# Nanobody substitutions against a putative pterin-4-alpha-carbinolamine dehydratase

The target was a putative pterin-4-alpha-carbinolamine dehydratase from Microbacteriaceae.

Target sequence: MTRPQTLSPAETSDELRGSAFRHASGALSGSFRTPDFATGARLVALVAEIAEAMNHHPDVTLGWGSVTFALTSHDAGGVTARDLELARRISAAAKELGIEPESSSGG

Starting nanobody, numbered sequentially along the chain: DVQLVESGGGSVQAGGSLRLSCAASGKDNFFFIMGWFRQAPGKEREGVAAGSRISGKTYYADSVKGRFTVSLDNAENTVYLQMNSLKPEDTALYYCAASYLFDEDFLKNPEDNYWGQGTQVTVSS

All structures and binding outcomes here were computed rather than measured.

## CDR3 and CDR2 along the target's helices

In trial 1, the Leu101→Arg variant was predicted to engage the target less strongly than the starting design, which remained the current lead. Leu101 in the binder's CDR3 had rested against target Arg88 and Arg89, whereas arginine found no lasting partner, probably because like charges repelled it. Elsewhere, binder Phe30 reached target Leu46, and binder Arg53 lost its salt bridge to target Glu49.

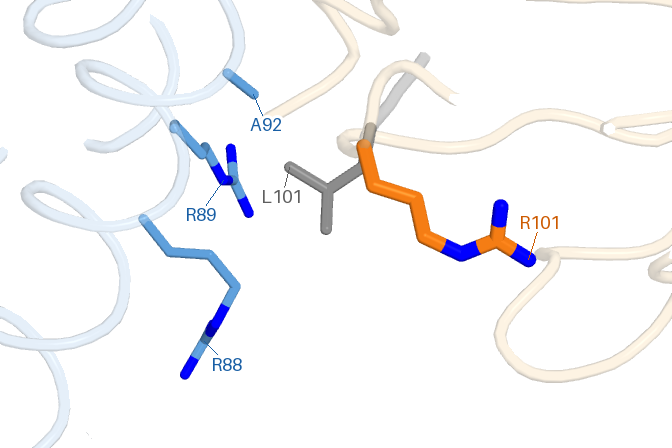
Leu101→Arg near target Arg88, Arg89 and Ala92, with the old side chain gray, the new one orange and target residues blue. Here and below, any dashes link polar atoms that lie close in one sampled model; the text follows the consensus of the predictions, so the two can differ.

Trial 2 combined Ser55→Asn and Phe102→Met, and predicted binding trailed far behind that of the current lead. Ser55 in CDR2 had nestled against target Glu96 with hydrogen bonds that included a backbone bond; asparagine still hydrogen-bonded but lost that bond and the packing. Met102 lay against Glu96 as phenylalanine had. Binder Ser52, Arg53 and Leu101 also let go of target Glu96, Glu49 and Arg89, respectively, suggesting a wider disturbance.

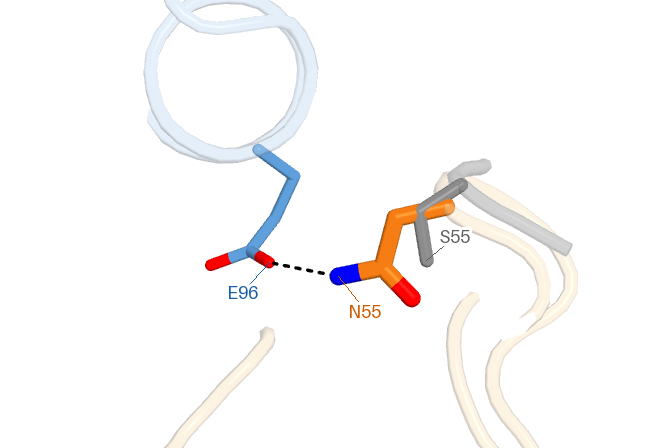
Ser55→Asn beside target Glu96.

Trial 3 introduced Asp28→Leu and Ile54→Lys, which were expected to render the binder far less potent than the current lead. Asp28 in CDR1 had formed a salt bridge with target Arg89, touched Met54 and bonded backbone to backbone with Ala53. Binder Ile54 had sat among target Leu46, Ala93, Glu96 and Leu97. The variant could not be placed reliably, perhaps because it removed a paired charge and put another on a largely nonpolar patch.

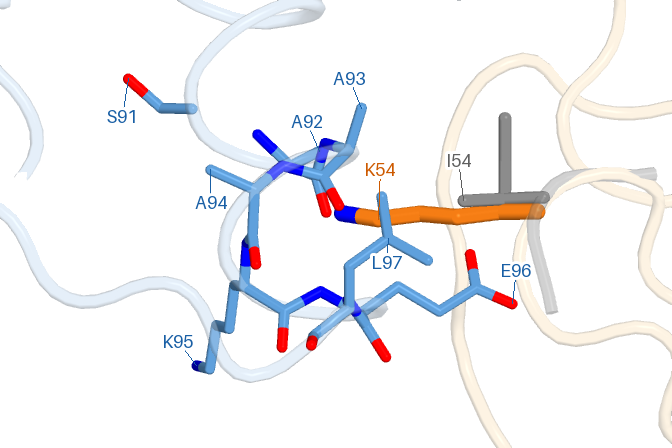
Ile54→Lys, overlaid on the current lead's pose, near target Ala93, Glu96 and Leu97.

With Lys57→Arg in trial 4, the modelled complex seemed about as tightly bound as before. Neither side chain at this CDR2 position held a stable contact with the target, and the substitution was not kept.

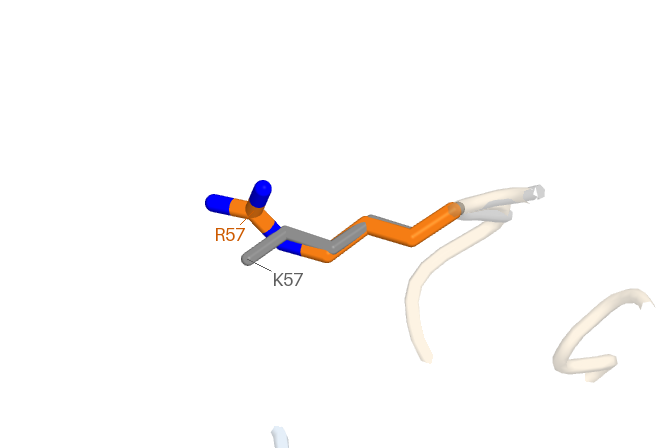
Lys57→Arg, with no target residue near enough to be drawn.

## CDR1 and its neighbors

In trial 5, the Asp28→Lys and Ser55→Asn variant was predicted to engage the target far less strongly than the current lead. Its binding geometry was uncertain. In the earlier arrangement, lysine would have brought a positive charge toward target Arg89, while asparagine might again have fitted poorly against target Glu96.

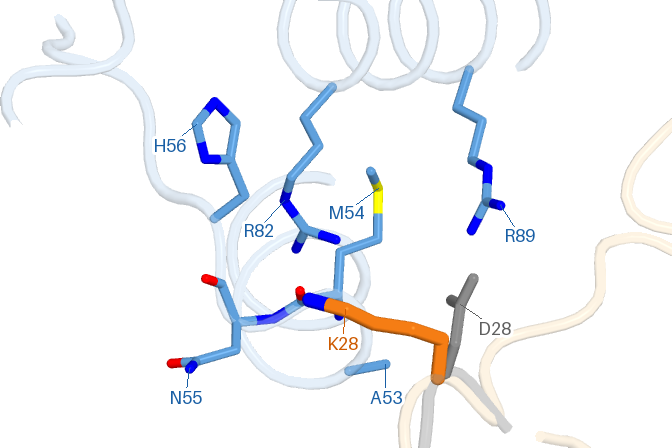
Asp28→Lys, superimposed on the current lead's pose, near target Ala53, Met54 and Arg89.

Trial 6 paired Asp28→Tyr with Tyr100→Trp, and computed binding fell far short of the current lead's. No dependable complex emerged. Tyrosine could not replace the aspartate's salt bridge to target Arg89, and tryptophan added bulk where binder Tyr100 had leaned on that same arginine. Either change could have been responsible.

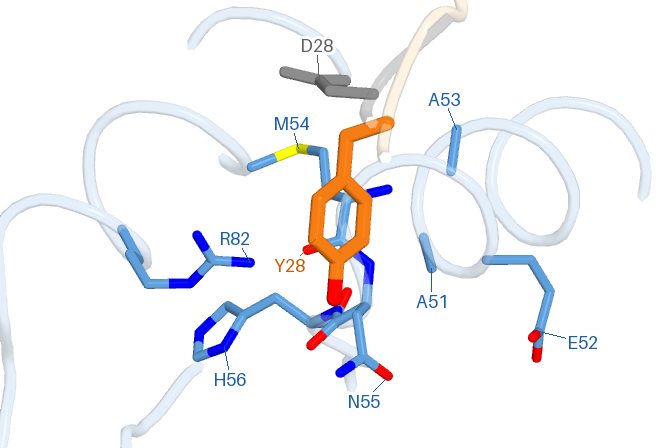
Asp28→Tyr, overlaid on the current lead's pose, near target Ala53 and Met54.

Trial 7 made Phe30→Ser, Phe32→Gly and Tyr100→Ile, together predicted to leave the binder far less potent. Binder Phe30 had covered target Glu49 and Ile50, Phe32 had lain across target Ile50, Arg89, Ala92 and Ala93, and Tyr100 had met Arg89. Removing these rings probably stripped away much of the nonpolar contact surface, although the variant's placement was too uncertain to show this.

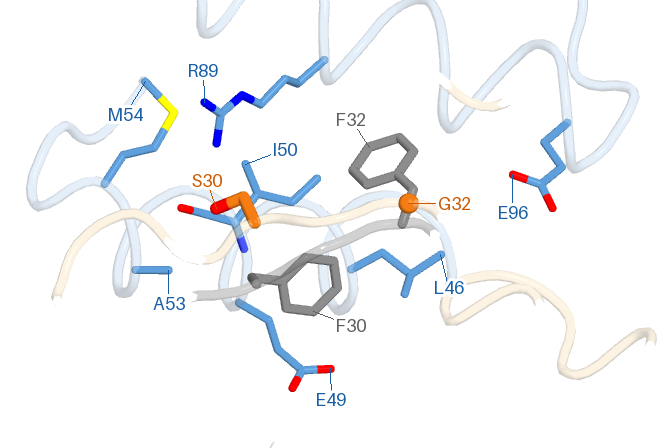
Phe30→Ser and Phe32→Gly, laid onto the current lead's pose, near target Glu49, Ile50 and Arg89.

With Phe30→Tyr in trial 8, the modelled complex seemed more loosely bound. Tyrosine kept the contacts with target Glu49 and Ile50 and added Leu46, while binder Arg53 lost its salt bridge to Glu49. The hydroxyl may have been costly to bury on this partly nonpolar surface.

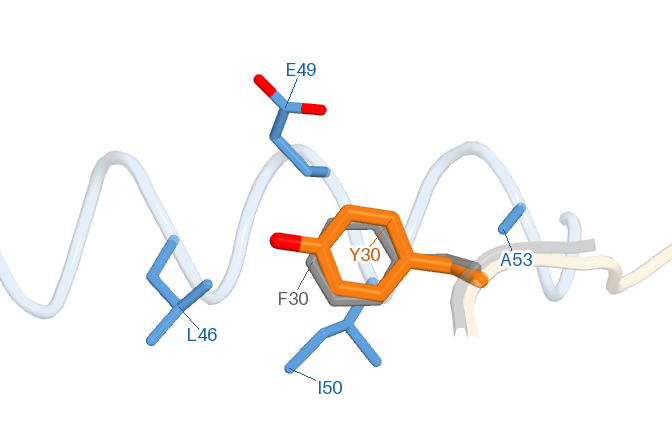
Phe30→Tyr beside target Leu46, Glu49, Ile50 and Ala53.

In trial 9, the variant with Asp28→Trp, Ile54→Gln and Phe102→Leu was predicted to engage the target far less strongly than the current lead. Its contacts could not be assigned with confidence. Losing the charge partner of target Arg89 and placing an amide near target Leu46 and Leu97 were plausible costs, inseparable from any effect of binder Leu102.

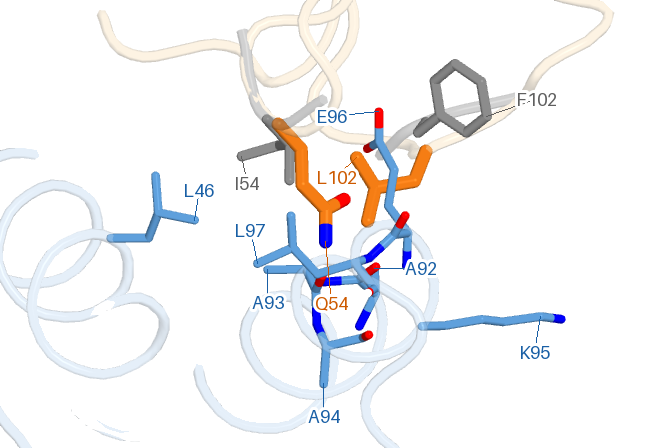
Ile54→Gln and Phe102→Leu, overlaid on the current lead's pose, near target Leu46, Glu96 and Leu97.

Trial 10 tested Lys27→Arg, and predicted binding trailed that of the current lead. The CDR1 lysine had only grazed target Ala53, and arginine made no persistent contact. So small a difference did not explain the result.

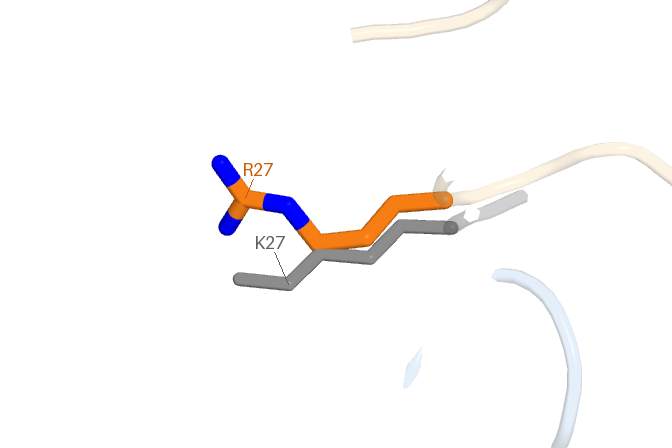
Lys27→Arg, with no target residue close enough to appear.

## The loops facing target Arg88 to Leu97

Trial 11 combined Leu101→Phe and Phe102→Leu, which were expected to make the binder less potent than the current lead. Phe101 kept contact with target Arg88 but lost Arg89, Leu102 stayed against target Glu96, and binder Phe30 gained target Leu46. A rigid ring may have fitted the arginine side chains less well than leucine, although neither substitution was isolated.

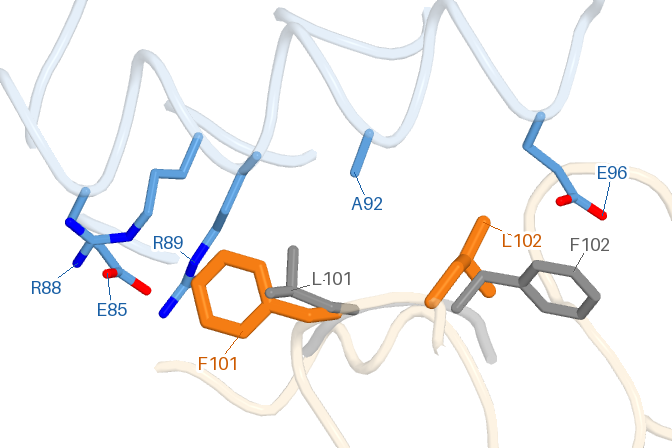
Leu101→Phe and Phe102→Leu near target Arg88, Arg89 and Glu96.

With Ile54→Val, Tyr100→His and Asn113→Asp in trial 12, the modelled complex seemed about as tightly bound, and the current lead stood. Valine preserved the isoleucine's contacts. Histidine remained against target Arg89 and added a hydrogen bond to it, while binder position 113 stayed out of steady contact. Binder Phe30 again reached target Leu46. The smaller side chains appeared tolerable, though opposing effects could have cancelled.

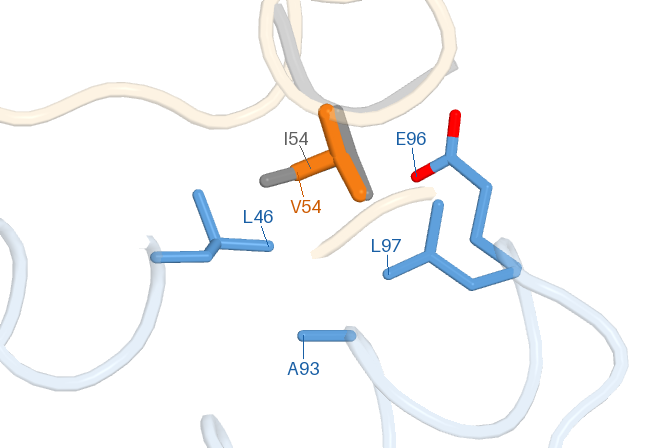
Ile54→Val among target Leu46, Ala93, Glu96 and Leu97.

In trial 13, the Phe30→Val, Ser55→Arg and Tyr100→Lys variant was predicted to engage the target far less strongly. It settled into no trustworthy orientation. Valine offered less surface to target Ile50, arginine was probably too large for the serine's place beside target Glu96, and lysine risked repulsion from target Arg89.

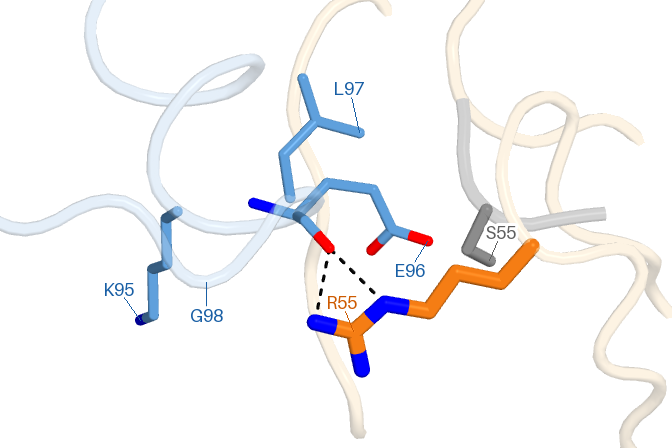
Ser55→Arg near target Lys95, Glu96 and Leu97.

Trial 14 brought together Phe32→Leu, Ile54→Val and Ser99→Asn; predicted binding surpassed that of the current lead, and all three were carried forward. Leu32 retained target Ala92 and Ala93 but gave up Ile50 and Arg89. Val54 kept target Leu46, Glu96 and Leu97, lost Ala93 and gained a backbone hydrogen bond to target Arg42. Neither residue at binder position 99 made a lasting contact.

Binder Phe30 gained target Leu46, and the salt bridge from binder Arg53 to target Glu49 disappeared, suggesting that it was dispensable. Smaller nonpolar side chains may have let the loops seat better, but no single substitution could be credited.

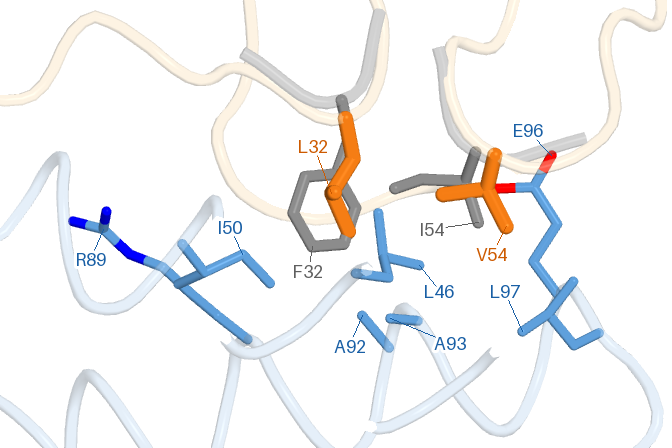
Ile54→Val and Phe32→Leu near target Leu46, Ile50, Ala92, Ala93 and Leu97.

## Around target Ile50 and Glu96

Trial 15 added Phe30→Ala and Ser52→Lys, which were predicted to render the binder far less potent than the current lead. The model gave no reliable arrangement. Alanine removed the ring that had covered target Leu46, Glu49 and Ile50. Lysine, despite its complementary charge, may have been too long to replace the hydrogen bond from binder Ser52 to target Glu96.

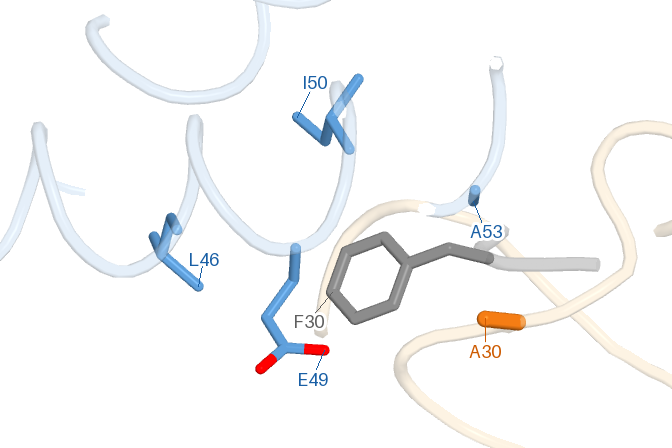
Phe30→Ala near target Leu46, Glu49 and Ile50.

With Lys57→Arg in trial 16, the modelled complex seemed more tightly bound, and this variant became the current lead. Lysine had made no stable contact, whereas arginine just brushed target Glu96. Attraction to that carboxylate may have helped, but so faint a contact was an incomplete explanation. The same substitution had been neutral in trial 4, so its value apparently depended on the changes adopted in trial 14.

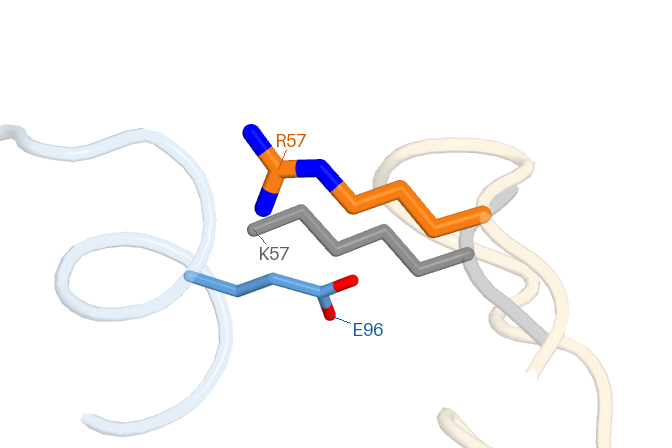
Lys57→Arg beside target Glu96.

In trial 17, the Phe30→Lys and Arg57→Tyr variant was predicted to engage the target less strongly than the current lead. Lys30 left target Glu49 and Ile50 for Ala53, and Tyr57 lost the light touch on target Glu96. Binder Asp28 lost its backbone bond to Ala53, and binder Leu32 lost a contact with Ile50 that the current lead had regained. The salt bridge from binder Arg53 to Glu49 returned, apparently without making up for these losses.

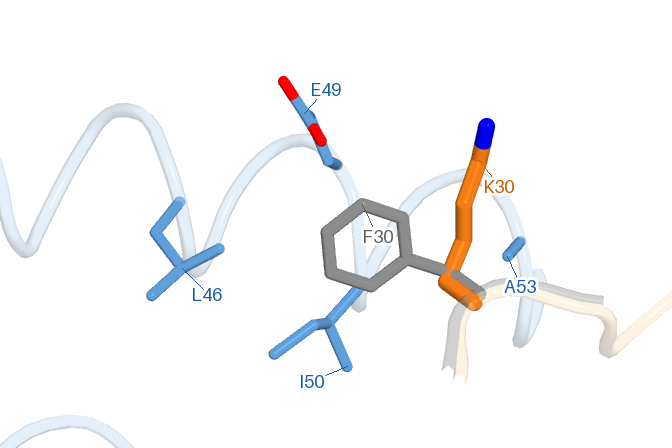
Phe30→Lys near target Glu49, Ile50 and Ala53.

Trial 18 paired Tyr59→Trp with Phe102→Ile; computed binding surpassed that of the current lead, and both were kept. Trp59 lightly met target Glu96, where tyrosine had made no steady contact, and Ile102 rested on Glu96 as phenylalanine had. Binder Arg57 now formed a salt bridge with that glutamate.

This pairing may have outweighed the approach of binder Glu104 to the like-charged Glu96, along with the lost contacts of binder Leu32 and Val54 with target Ile50 and Ala93, respectively. Which substitution caused the rearrangement remained unresolved.

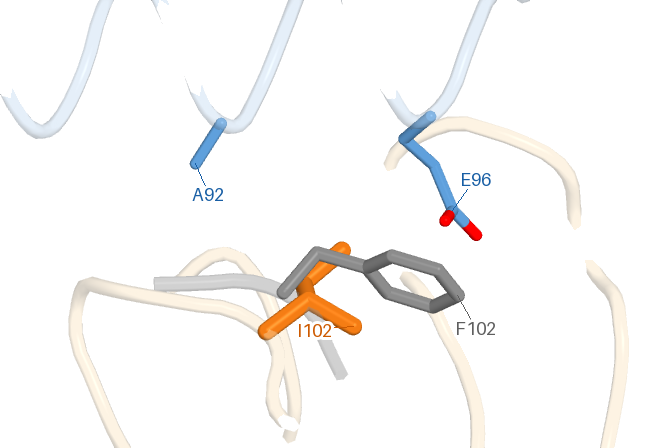
Phe102→Ile beside target Ala92 and Glu96.

Trial 19 tested Arg57→Asn, which was expected to make the binder less potent than the current lead. Arginine had lain against target Glu96 and paired with its charge, while the shorter, neutral asparagine scarcely reached it. Binder Glu104 no longer sat close to Glu96, but that relief seemed too small to offset the loss, and Arg57 was retained.

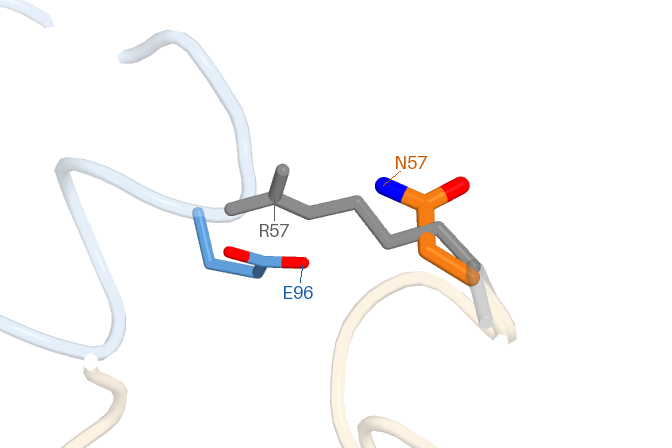
Arg57→Asn beside target Glu96.

## The whole interface

The best design came from trial 18 and was predicted to bind far better than the start. It carried Phe32→Leu, Ile54→Val, Lys57→Arg, Tyr59→Trp, Ser99→Asn and Phe102→Ile, and its interface was modelled with confidence.

Final sequence: DVQLVESGGGSVQAGGSLRLSCAASGKDNFFLIMGWFRQAPGKEREGVAAGSRVSGRTWYADSVKGRFTVSLDNAENTVYLQMNSLKPEDTALYYCAANYLIDEDFLKNPEDNYWGQGTQVTVSS

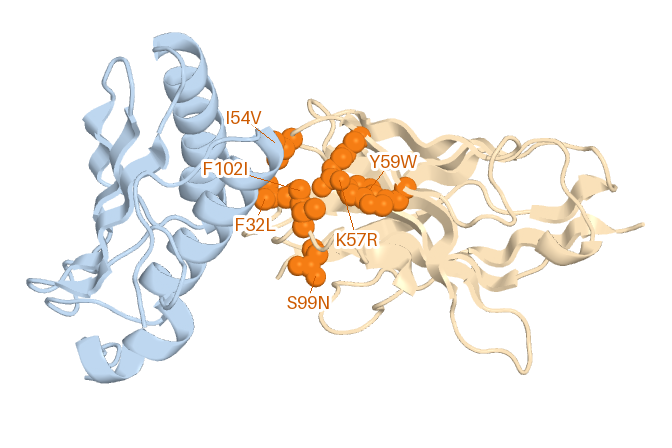
The final complex, with the target pale blue, the binder pale orange and side chains that differ from the start as orange spheres.

The predictions favored a binder that surrounded target Glu96, with small hydrogen-bonding serines at binder positions 52 and 55, arginine at 57 for a salt bridge, and a nonpolar residue at 102. Isoleucine served there, though its benefit was seen only together with Trp59. Near target Arg88 and Arg89, they favored binder Leu101, a ring such as tyrosine or possibly histidine at 100, and Asp28 to pair with Arg89.

On the nonpolar surface between these sites, the preferred binder residues were Phe30 over target Leu46 and Ile50, Leu32 against target Ala92 and Ala93, and Val54 against target Leu46 and Leu97.

Single substitutions in the binder argued against arginine at 101 or 27, tyrosine at 30 and asparagine at 57. On evidence from combined substitutions only, the predictions also disfavored replacing Asp28, shrinking Phe30, enlarging Ser52 or Ser55, and putting a polar or charged side chain at position 54.